Shaping a minibinder for the helical face of SctE

The site on the bacterial needle chaperone SctE poses a problem of mixed chemistry. Its helices display leucine, isoleucine, valine and tyrosine side chains among lysines, arginines and glutamates. A binder has to cover the nonpolar surface while accommodating charged neighbours that are costly to remove from water.

Target sequence: MFGLEKKDKPLFEFDLEKELKSEPGKAKELLKKTDEAIQEIKAKLRQGTESEDFENYGKLLHGYAALQRVLTRIANKK

Starting minibinder, 76 residues: SNIFPPLDFLNDEFVEMAAKYIPPDDPDLEEIIKGLKALLEVLKNSVPEEYREVVEKPIKALEKLIKILEEKAKQN

Folding the sequences together gives this model.
Amino acid sequence: MFGLEKKDKPLFEFDLEKELKSEPGKAKELLKKTDEAIQEIKAKLRQGTESEDFENYGKLLHGYAALQRVLTRIANKK
Amino acid sequence: SNIFPPLDFLNDEFVEMAAKYIPPDDPDLEEIIKGLKALLEVLKNSVPEEYREVVEKPIKALEKLIKILEEKAKQN
């Protein structure tokens, strides 16, 4: 009869942070999605948008760049 | 034609992770705050009405994260 020592670790405390941190593929996926969004916005700007959309696209680029910085911190944390 | 790519990753879990891994002395902290505020402004003011429900959760997440990061910036 083979061992049933299924109590390797306590299950009474969950650390949501550790579970999110243990998903490095998730951070890489989000970085990819963020980069795709940036490329789409840059493509819109290359079309020569001259309206209030131009200002909004600039703000979106600034915002997505900030999100990339955050995601990189999460993905590369050791 | 849609300039708002999916932002559904902007949720409470993302806020918690970002708050954990961005220290108060992060050299990019102020630039990150400025960029997040720019995004928040666009989502609040420039989103077509048909997208209002889609951006509600991202807006709330951004507001929470900006507040946390601004508090961190005051620690330095």

All structures and outcomes here are computed predictions, and none has been tested by experiment. Each step applies one or more edits to the best design so far, called the template, and is compared with it.

Step 1. What does Y21A, in the binder's second helix, do?

Result: Predicted binding is improved, and the edited design becomes the template. The tyrosine lies against target I74 and K77, whereas the alanine sits against R73 and I74. Nearby, binder M17 gains contact with target E23, and binder K20 forms a salt bridge to that same glutamate. Removing the bulky ring may let this helix settle more comfortably on the target.

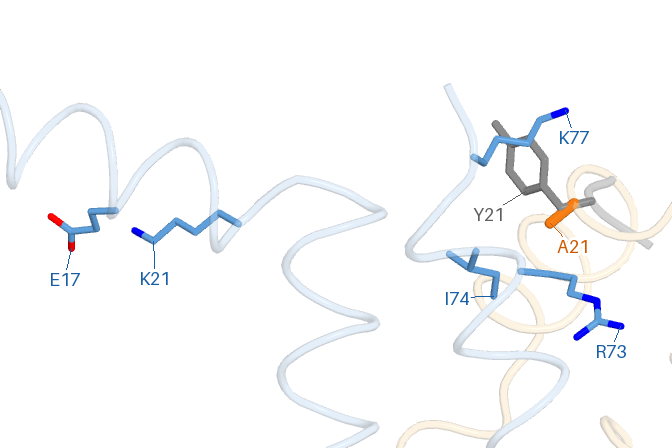
Y21A is shown with the old side chain in gray, the new one in orange, and target residues, including R73, I74 and K77, in blue. Only one of the repeated predictions is pictured each time, with dashes for its possible hydrogen bonds; the description keeps to bonds found in a majority of the models.

Step 2. How does the design respond to N2H, in the binder's opening loop?

Result: The edit is predicted to be harmful and is dropped. Asparagine and histidine both only graze target E40, so the local contacts do not explain the outcome. Farther away, salt bridges from binder E13 to target K26 and from binder K20 to target E23 disappear.

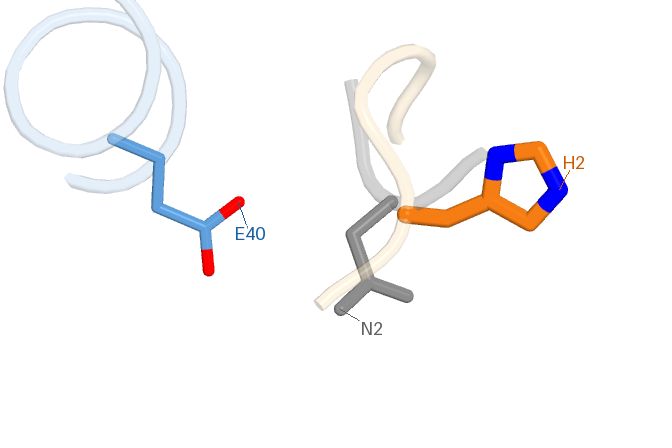
N2H is shown beside target E40.

Step 3. What happens when I3V and F4L, near the binder's start, join E41R in its third helix?

Result: Predicted binding is reduced, so the template stands. Binder I3 nestles against target I41, Y57 and L60 and makes a backbone hydrogen bond to Y64, while the shorter valine rests on target E40 instead. Binder position 4 loses its light touch on target Y64. E41R replaces a salt bridge to target K59 with a positive charge close to that lysine, and binder M17 and K20 let go of target E23. Repulsion may contribute, but the edits cannot be judged separately here.

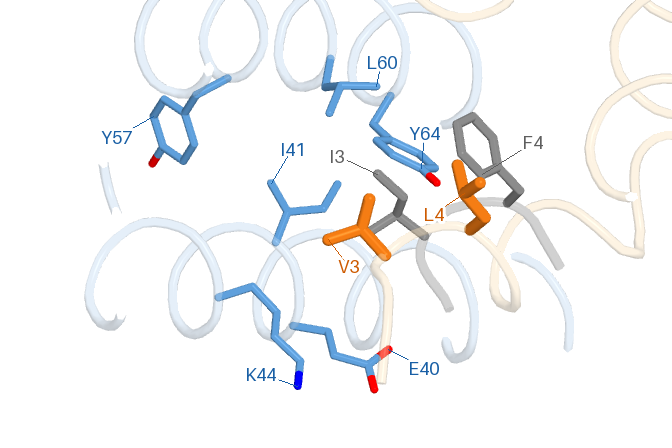
I3V and F4L are shown with target E40, I41, Y57, L60 and Y64.

Step 4. What follows from L39V, in the binder's third helix?

Result: This edit is predicted to be tolerated but brings no gain, and it is not kept. The leucine reaches target L67, while the valine meets target G63. Glycine has no side chain, so it may offer the shorter residue an adequate alternative resting place.

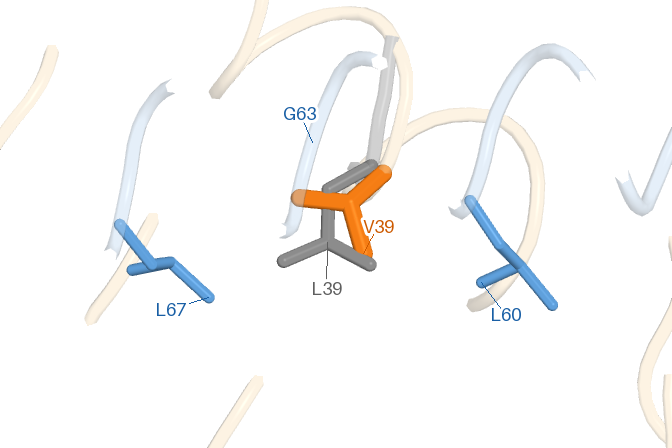
L39V is shown with target L60, G63 and L67.

Step 5. How does I3L, in the binder's opening loop, fare?

Result: Predicted binding is unchanged, and the template keeps isoleucine. Leucine has the same size but branches differently, and it holds none of the contacts with target I41, Y57, L60 or Y64 steadily. These contacts apparently matter less than they seem to, which cautions against blaming step 3 on their loss.

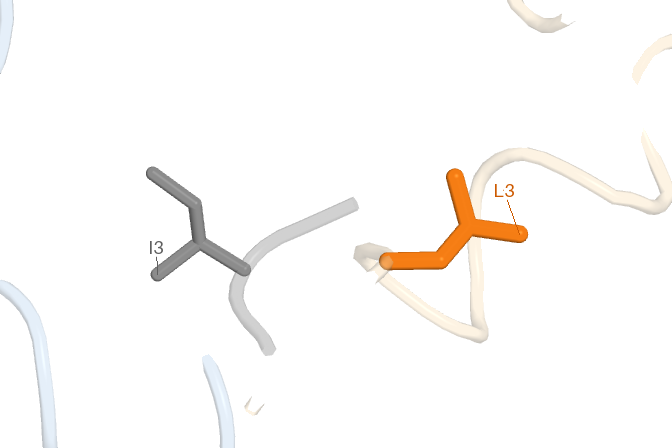
I3L is shown with the old binder laid onto the new pose and no target residue near enough to draw.

Step 6. What does F4L, in the binder's first helix, do alone?

Result: It is predicted to be damaging, and phenylalanine stays. Either side chain merely brushes target Y64, leaving no clear local explanation. As in steps 2 and 3, the distant salt bridge between binder K20 and target E23 is lost. This edit could account for some of the decline in step 3.

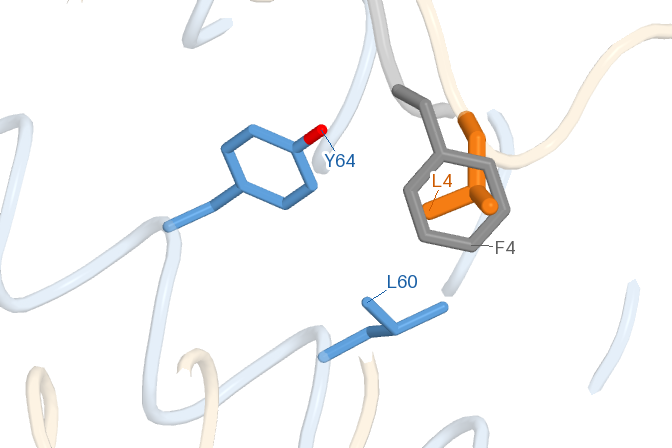
F4L is shown with target L60 and Y64.

Step 7. What comes of combining N2H with K20E and K34S, in the binder's second and third helices?

Result: The set is predicted to be harmful and is discarded. Binder position 2 still grazes target E40. At position 20, glutamate keeps the backbone hydrogen bond to target K77 but cannot form a salt bridge with the equally negative target E23. Serine at position 34 scarcely reaches target H62, on which the lysine rests. Binder F14 also loses target L67, and binder M17 loses target E23. Since N2H alone reduces predicted binding, the cost of its companions is uncertain.

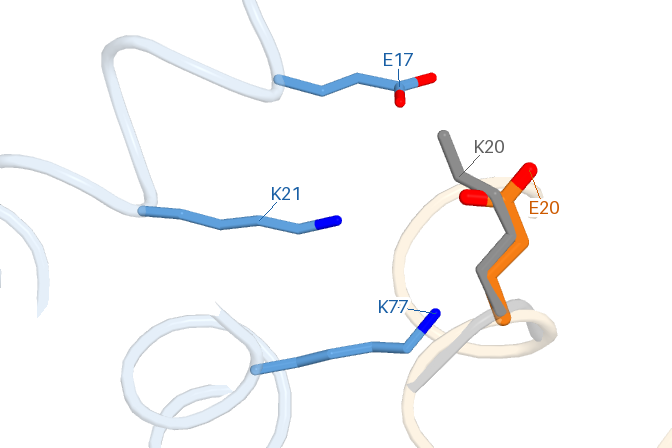
K20E is shown with target E17, K21 and K77, with the old binder laid onto the new pose.

Step 8. What is the effect of P6S in the binder's first helix, K20R in its second and D26E in the following loop?

Result: Predicted binding is greatly improved, and all three edits enter the template. The proline only skims target K33, A37 and Y64, whereas the serine settles against K33. The arginine preserves the salt bridge to target E23, despite lying near the positive target K77. The longer glutamate keeps the salt bridge to target R73 and also lies against that residue.

Binder S1 and N2 gain hydrogen bonds to target E40, and binder I3 now touches it too, although binder A38 loses target H62. Replacing the rigid proline may free the start of the chain to fit the target, but no edit can be credited individually.

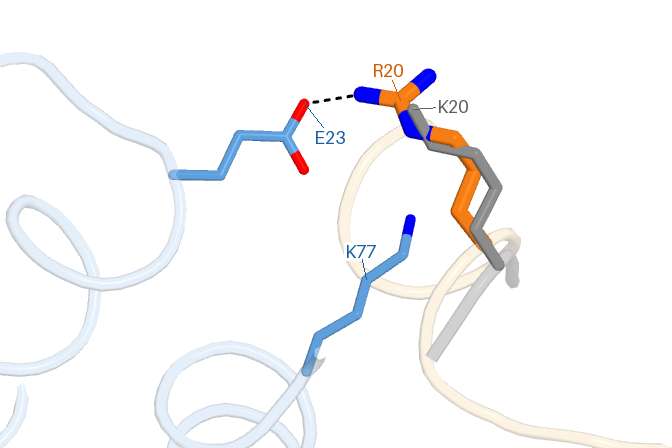
K20R is shown with target E23 and K77.

Step 9. How do E13I and R20I, in the binder's second helix, fare alongside the loop edit S46G?

Result: Together they are predicted to be severely damaging, and none is kept. Binder position 13 trades its salt bridge with target K26 for contact with L30, L67 and L71. Position 20 trades its bridge with target E23 for contact with S22 and I74, and the glycine loses the serine's hydrogen bond to target N56. The binder shifts, gaining contacts elsewhere while its first residues leave target E40. The added nonpolar surface may draw it into a less suitable position.

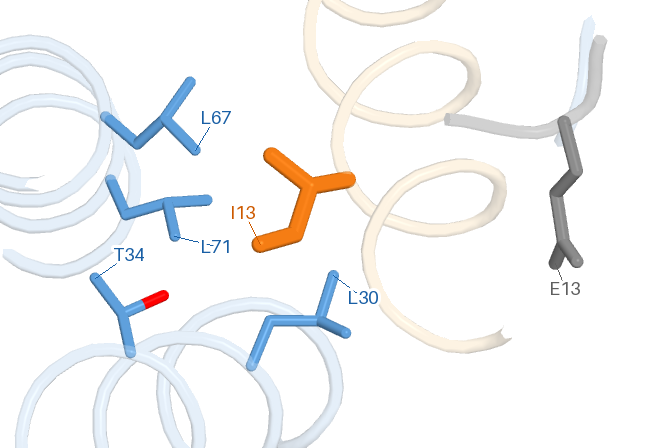
E13I is shown with target L30, T34, L67 and L71, with the old binder laid onto the new pose.

Step 10. What happens with S6E and L7I in the binder's first helix, plus I68V in its fourth?

Result: Predicted binding is reduced, leaving the template as it is. Glutamate at binder position 6 still meets target K33, but isoleucine at position 7 retains little of the leucine's contact with target Y64. Position 68 has no steady target contact in either form. Binder P5 gains target A37, while binder S1 loses target E40 and binder I3 loses both E40 and I41. A poorer fit at the start of the chain is a plausible cause.

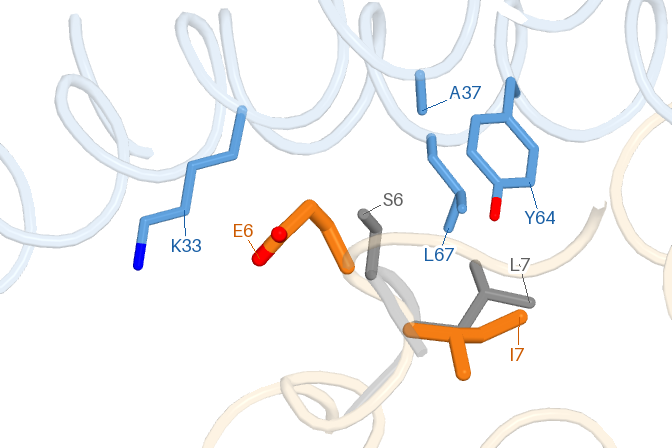
S6E and L7I are shown with target K33, A37, Y64 and L67.

Step 11. What does A18V, in the binder's second helix, do?

Result: The edit is predicted to be harmless, with no advantage, so alanine stays. The alanine is only just within reach of target V70 and I74, while the valine presses on V70. However, binder F14 loses target V70 and I74, and binder A21 loses target R73. The extra bulk seems to redistribute contact without improving it.

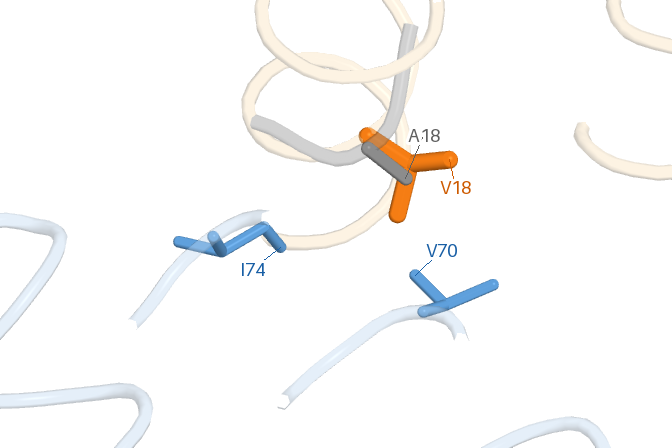
A18V is shown with target V70 and I74.

Step 12. What follows from S1R at the binder's tip, A21Q in its second helix and G35T in its third?

Result: Predicted binding is sharply reduced, and the edits are set aside. In the template, S1 hydrogen bonds to target E40, A21 sits against target R73 and I74, and G35 lightly touches target H62, G63 and A66. The edited binder cannot be placed reliably, so its contacts are unknown. Every replacement is larger, which makes crowding a possible explanation, though it cannot be pinned to one position.

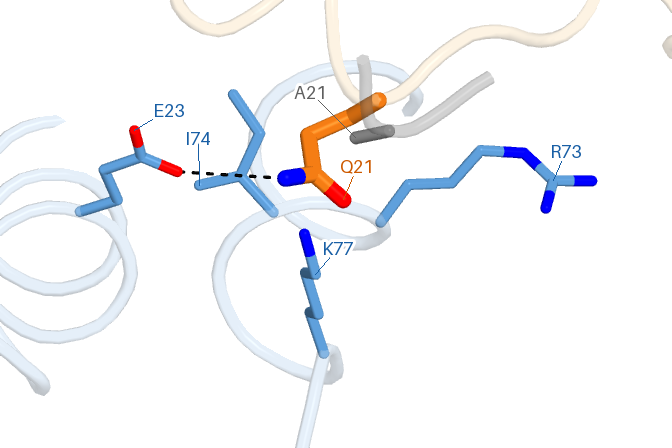
A21Q is shown with target E23, R73, I74 and K77.

Step 13. How does F9M, in the loop after the binder's first helix, fare?

Result: It is predicted to be tolerated, without earning a place in the template. Phenylalanine covers target L30, T34 and L71, while methionine meets L30 and K33. Binder L10 loses target L67, and binder F14 loses target I74. A flexible nonpolar chain appears able to stand in for the ring here.

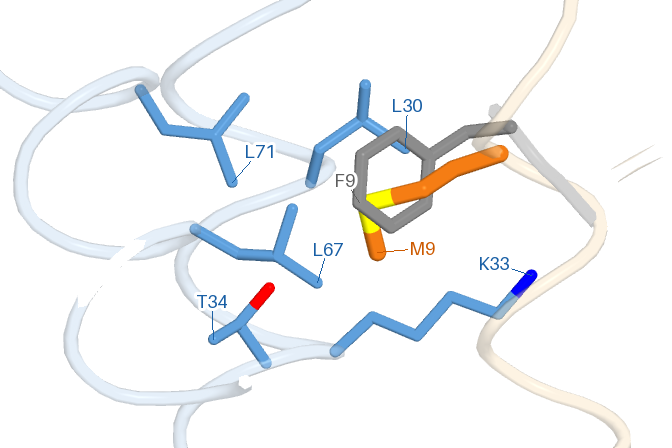
F9M is shown with target L30, K33, T34, L67 and L71.

Step 14. What comes of F4M in the binder's first helix, with M17K and A21V in its second?

Result: This combination is predicted to be harmful and is not carried forward. Methionine at binder position 4 has only a faint version of the phenylalanine's contact with target L60. Lysine at position 17 still meets target E23 and I74, but brings a charge toward that isoleucine. Valine at position 21 touches target K77 as well as R73 and I74. Binder I3 loses target L60, and binder S6 and D8 lose target K33. The outcome fits the earlier preferences for binder F4 and a small residue at position 21, without isolating either.

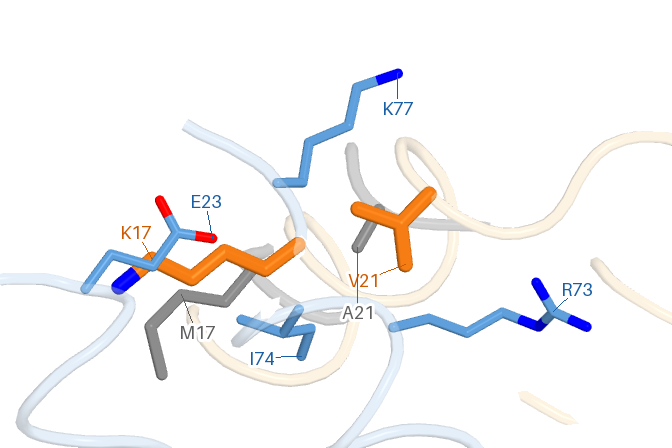
A21V and M17K are shown with target E23, R73, I74 and K77.

Step 15. What is the effect of E26R, in the loop after the binder's second helix?

Result: Predicted binding is unchanged, and glutamate is retained. The salt bridge with target R73 gives way to neighbouring positive charges. Binder A21 gains a backbone hydrogen bond to that arginine, while binder F14 and I32 lose target I74 and V70, respectively. Water may screen the charges around this loop. The bridge looks dispensable, which also makes D26E a less likely source of the gain in step 8.

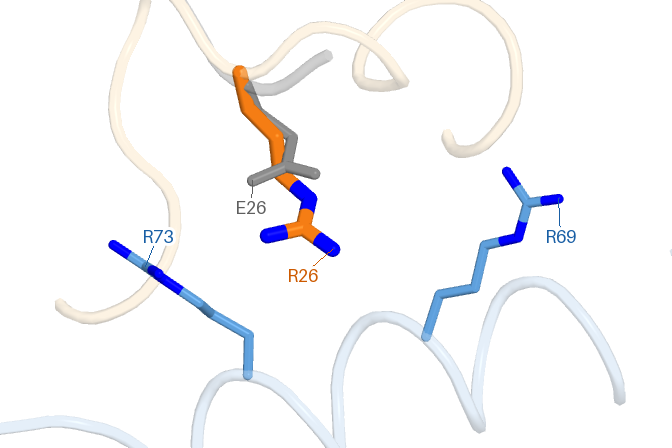
E26R is shown with target R69 and R73.

Step 16. What happens when D28K, in that same loop, accompanies A38D and E41D in the binder's third helix?

Result: The edits are predicted to be harmless overall, and the template stands. Lysine at binder position 28 gives up the salt bridges to target R69 and R73, yet lies against R69 despite their like charges. Binder D38 stays on target K59 and adds a hydrogen bond to target H62, while binder D41 maintains the bridge to K59. Binder I3 loses target Y57. Gains may offset losses, or each may simply be small.

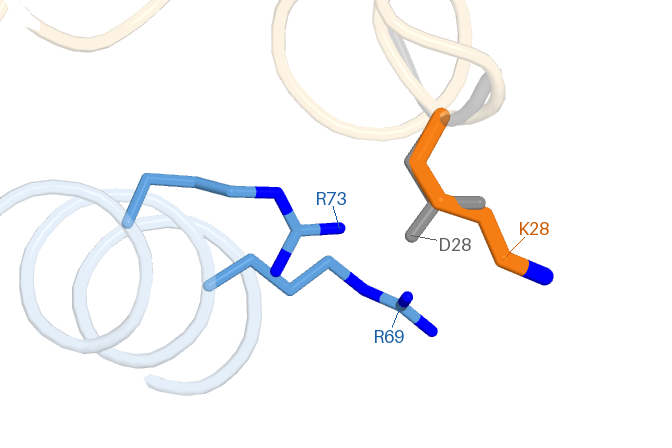
D28K is shown with target R69 and R73.

Step 17. How does the loop edit D28Y fare with L36V and E41Q, in the binder's third helix?

Result: Predicted binding is essentially unchanged, and none of the edits is adopted. The tyrosine rests on target R69 in place of the aspartate's bridges to R69 and R73. The valine only brushes target A66, where leucine covers A66 and L67. The glutamine turns the salt bridge with target K59 into a hydrogen bond. Neutral contacts appear sufficient beside these basic target residues, at least in this combination.

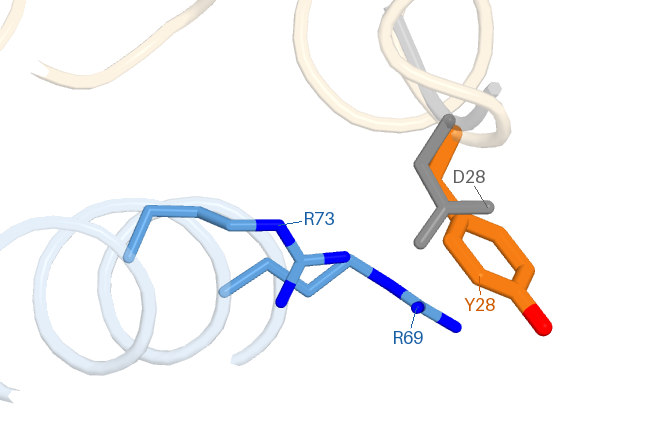
D28Y is shown with target R69 and R73.

Step 18. What does E13D, in the binder's second helix, do?

Result: The edit is predicted to be tolerated, with no benefit, so glutamate remains. The shorter aspartate loses the salt bridge to target K26 and finds no steady replacement. Loss of that bridge alone is therefore unlikely to explain step 9.

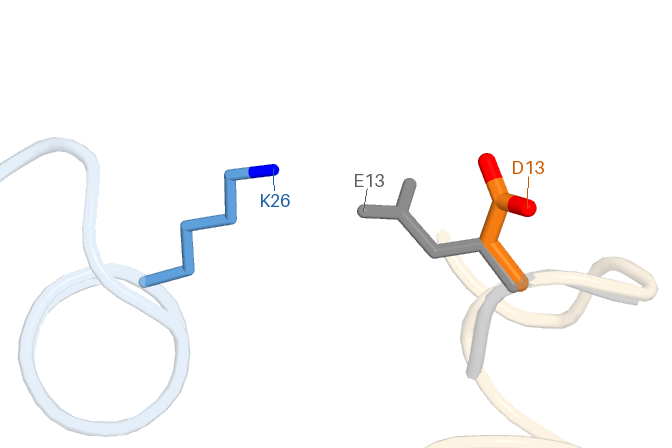
E13D is shown with target K26.

The best design overall is the template from step 8, carrying P6S, K20R, Y21A and D26E. Its predicted binding is greatly improved over the start, and its interface is modelled with confidence.

Final sequence: SNIFPSLDFLNDEFVEMAARAIPPDEPDLEEIIKGLKALLEVLKNSVPEEYREVVEKPIKALEKLIKILEEKAKQN

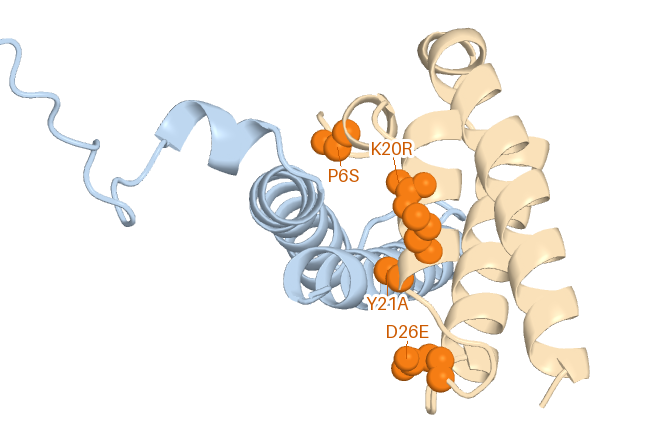
The whole final complex is shown with the target in pale blue, the binder in pale orange, and side chains that differ from the start as orange spheres.

For this target, the predictions favor a nonpolar centre with polar partners around it. Binder F9, L10, F14 and M17 cover the surface formed by target L30, L67, V70, L71 and I74, while binder I32, L36, L39 and V42 follow the target helix from V70 back to K59. Modest nonpolar substitutions at binder positions 9, 18, 36 and 39 are tolerated without gain. Near the chain's start, the predictions prefer binder N2 to histidine and F4 to leucine, and the best design places binder S6 on target K33, L7 on target Y64 and its tip on target E40.

The predictions also favor a small alanine at binder position 21, facing target R73 and I74, and a positive side chain at position 20 that reaches target E23. Predicted binding falls whenever that bridge is seen to break, although no edit tests it in isolation. The salt bridges from binder positions 13, 26 and 28 appear more dispensable, and position 41 accepts an acid or an amide beside target K59. The combinations most worth avoiding, by these predictions, are isoleucines at binder positions 13 and 20 with glycine at 46, and larger side chains at positions 1, 21 and 35 together.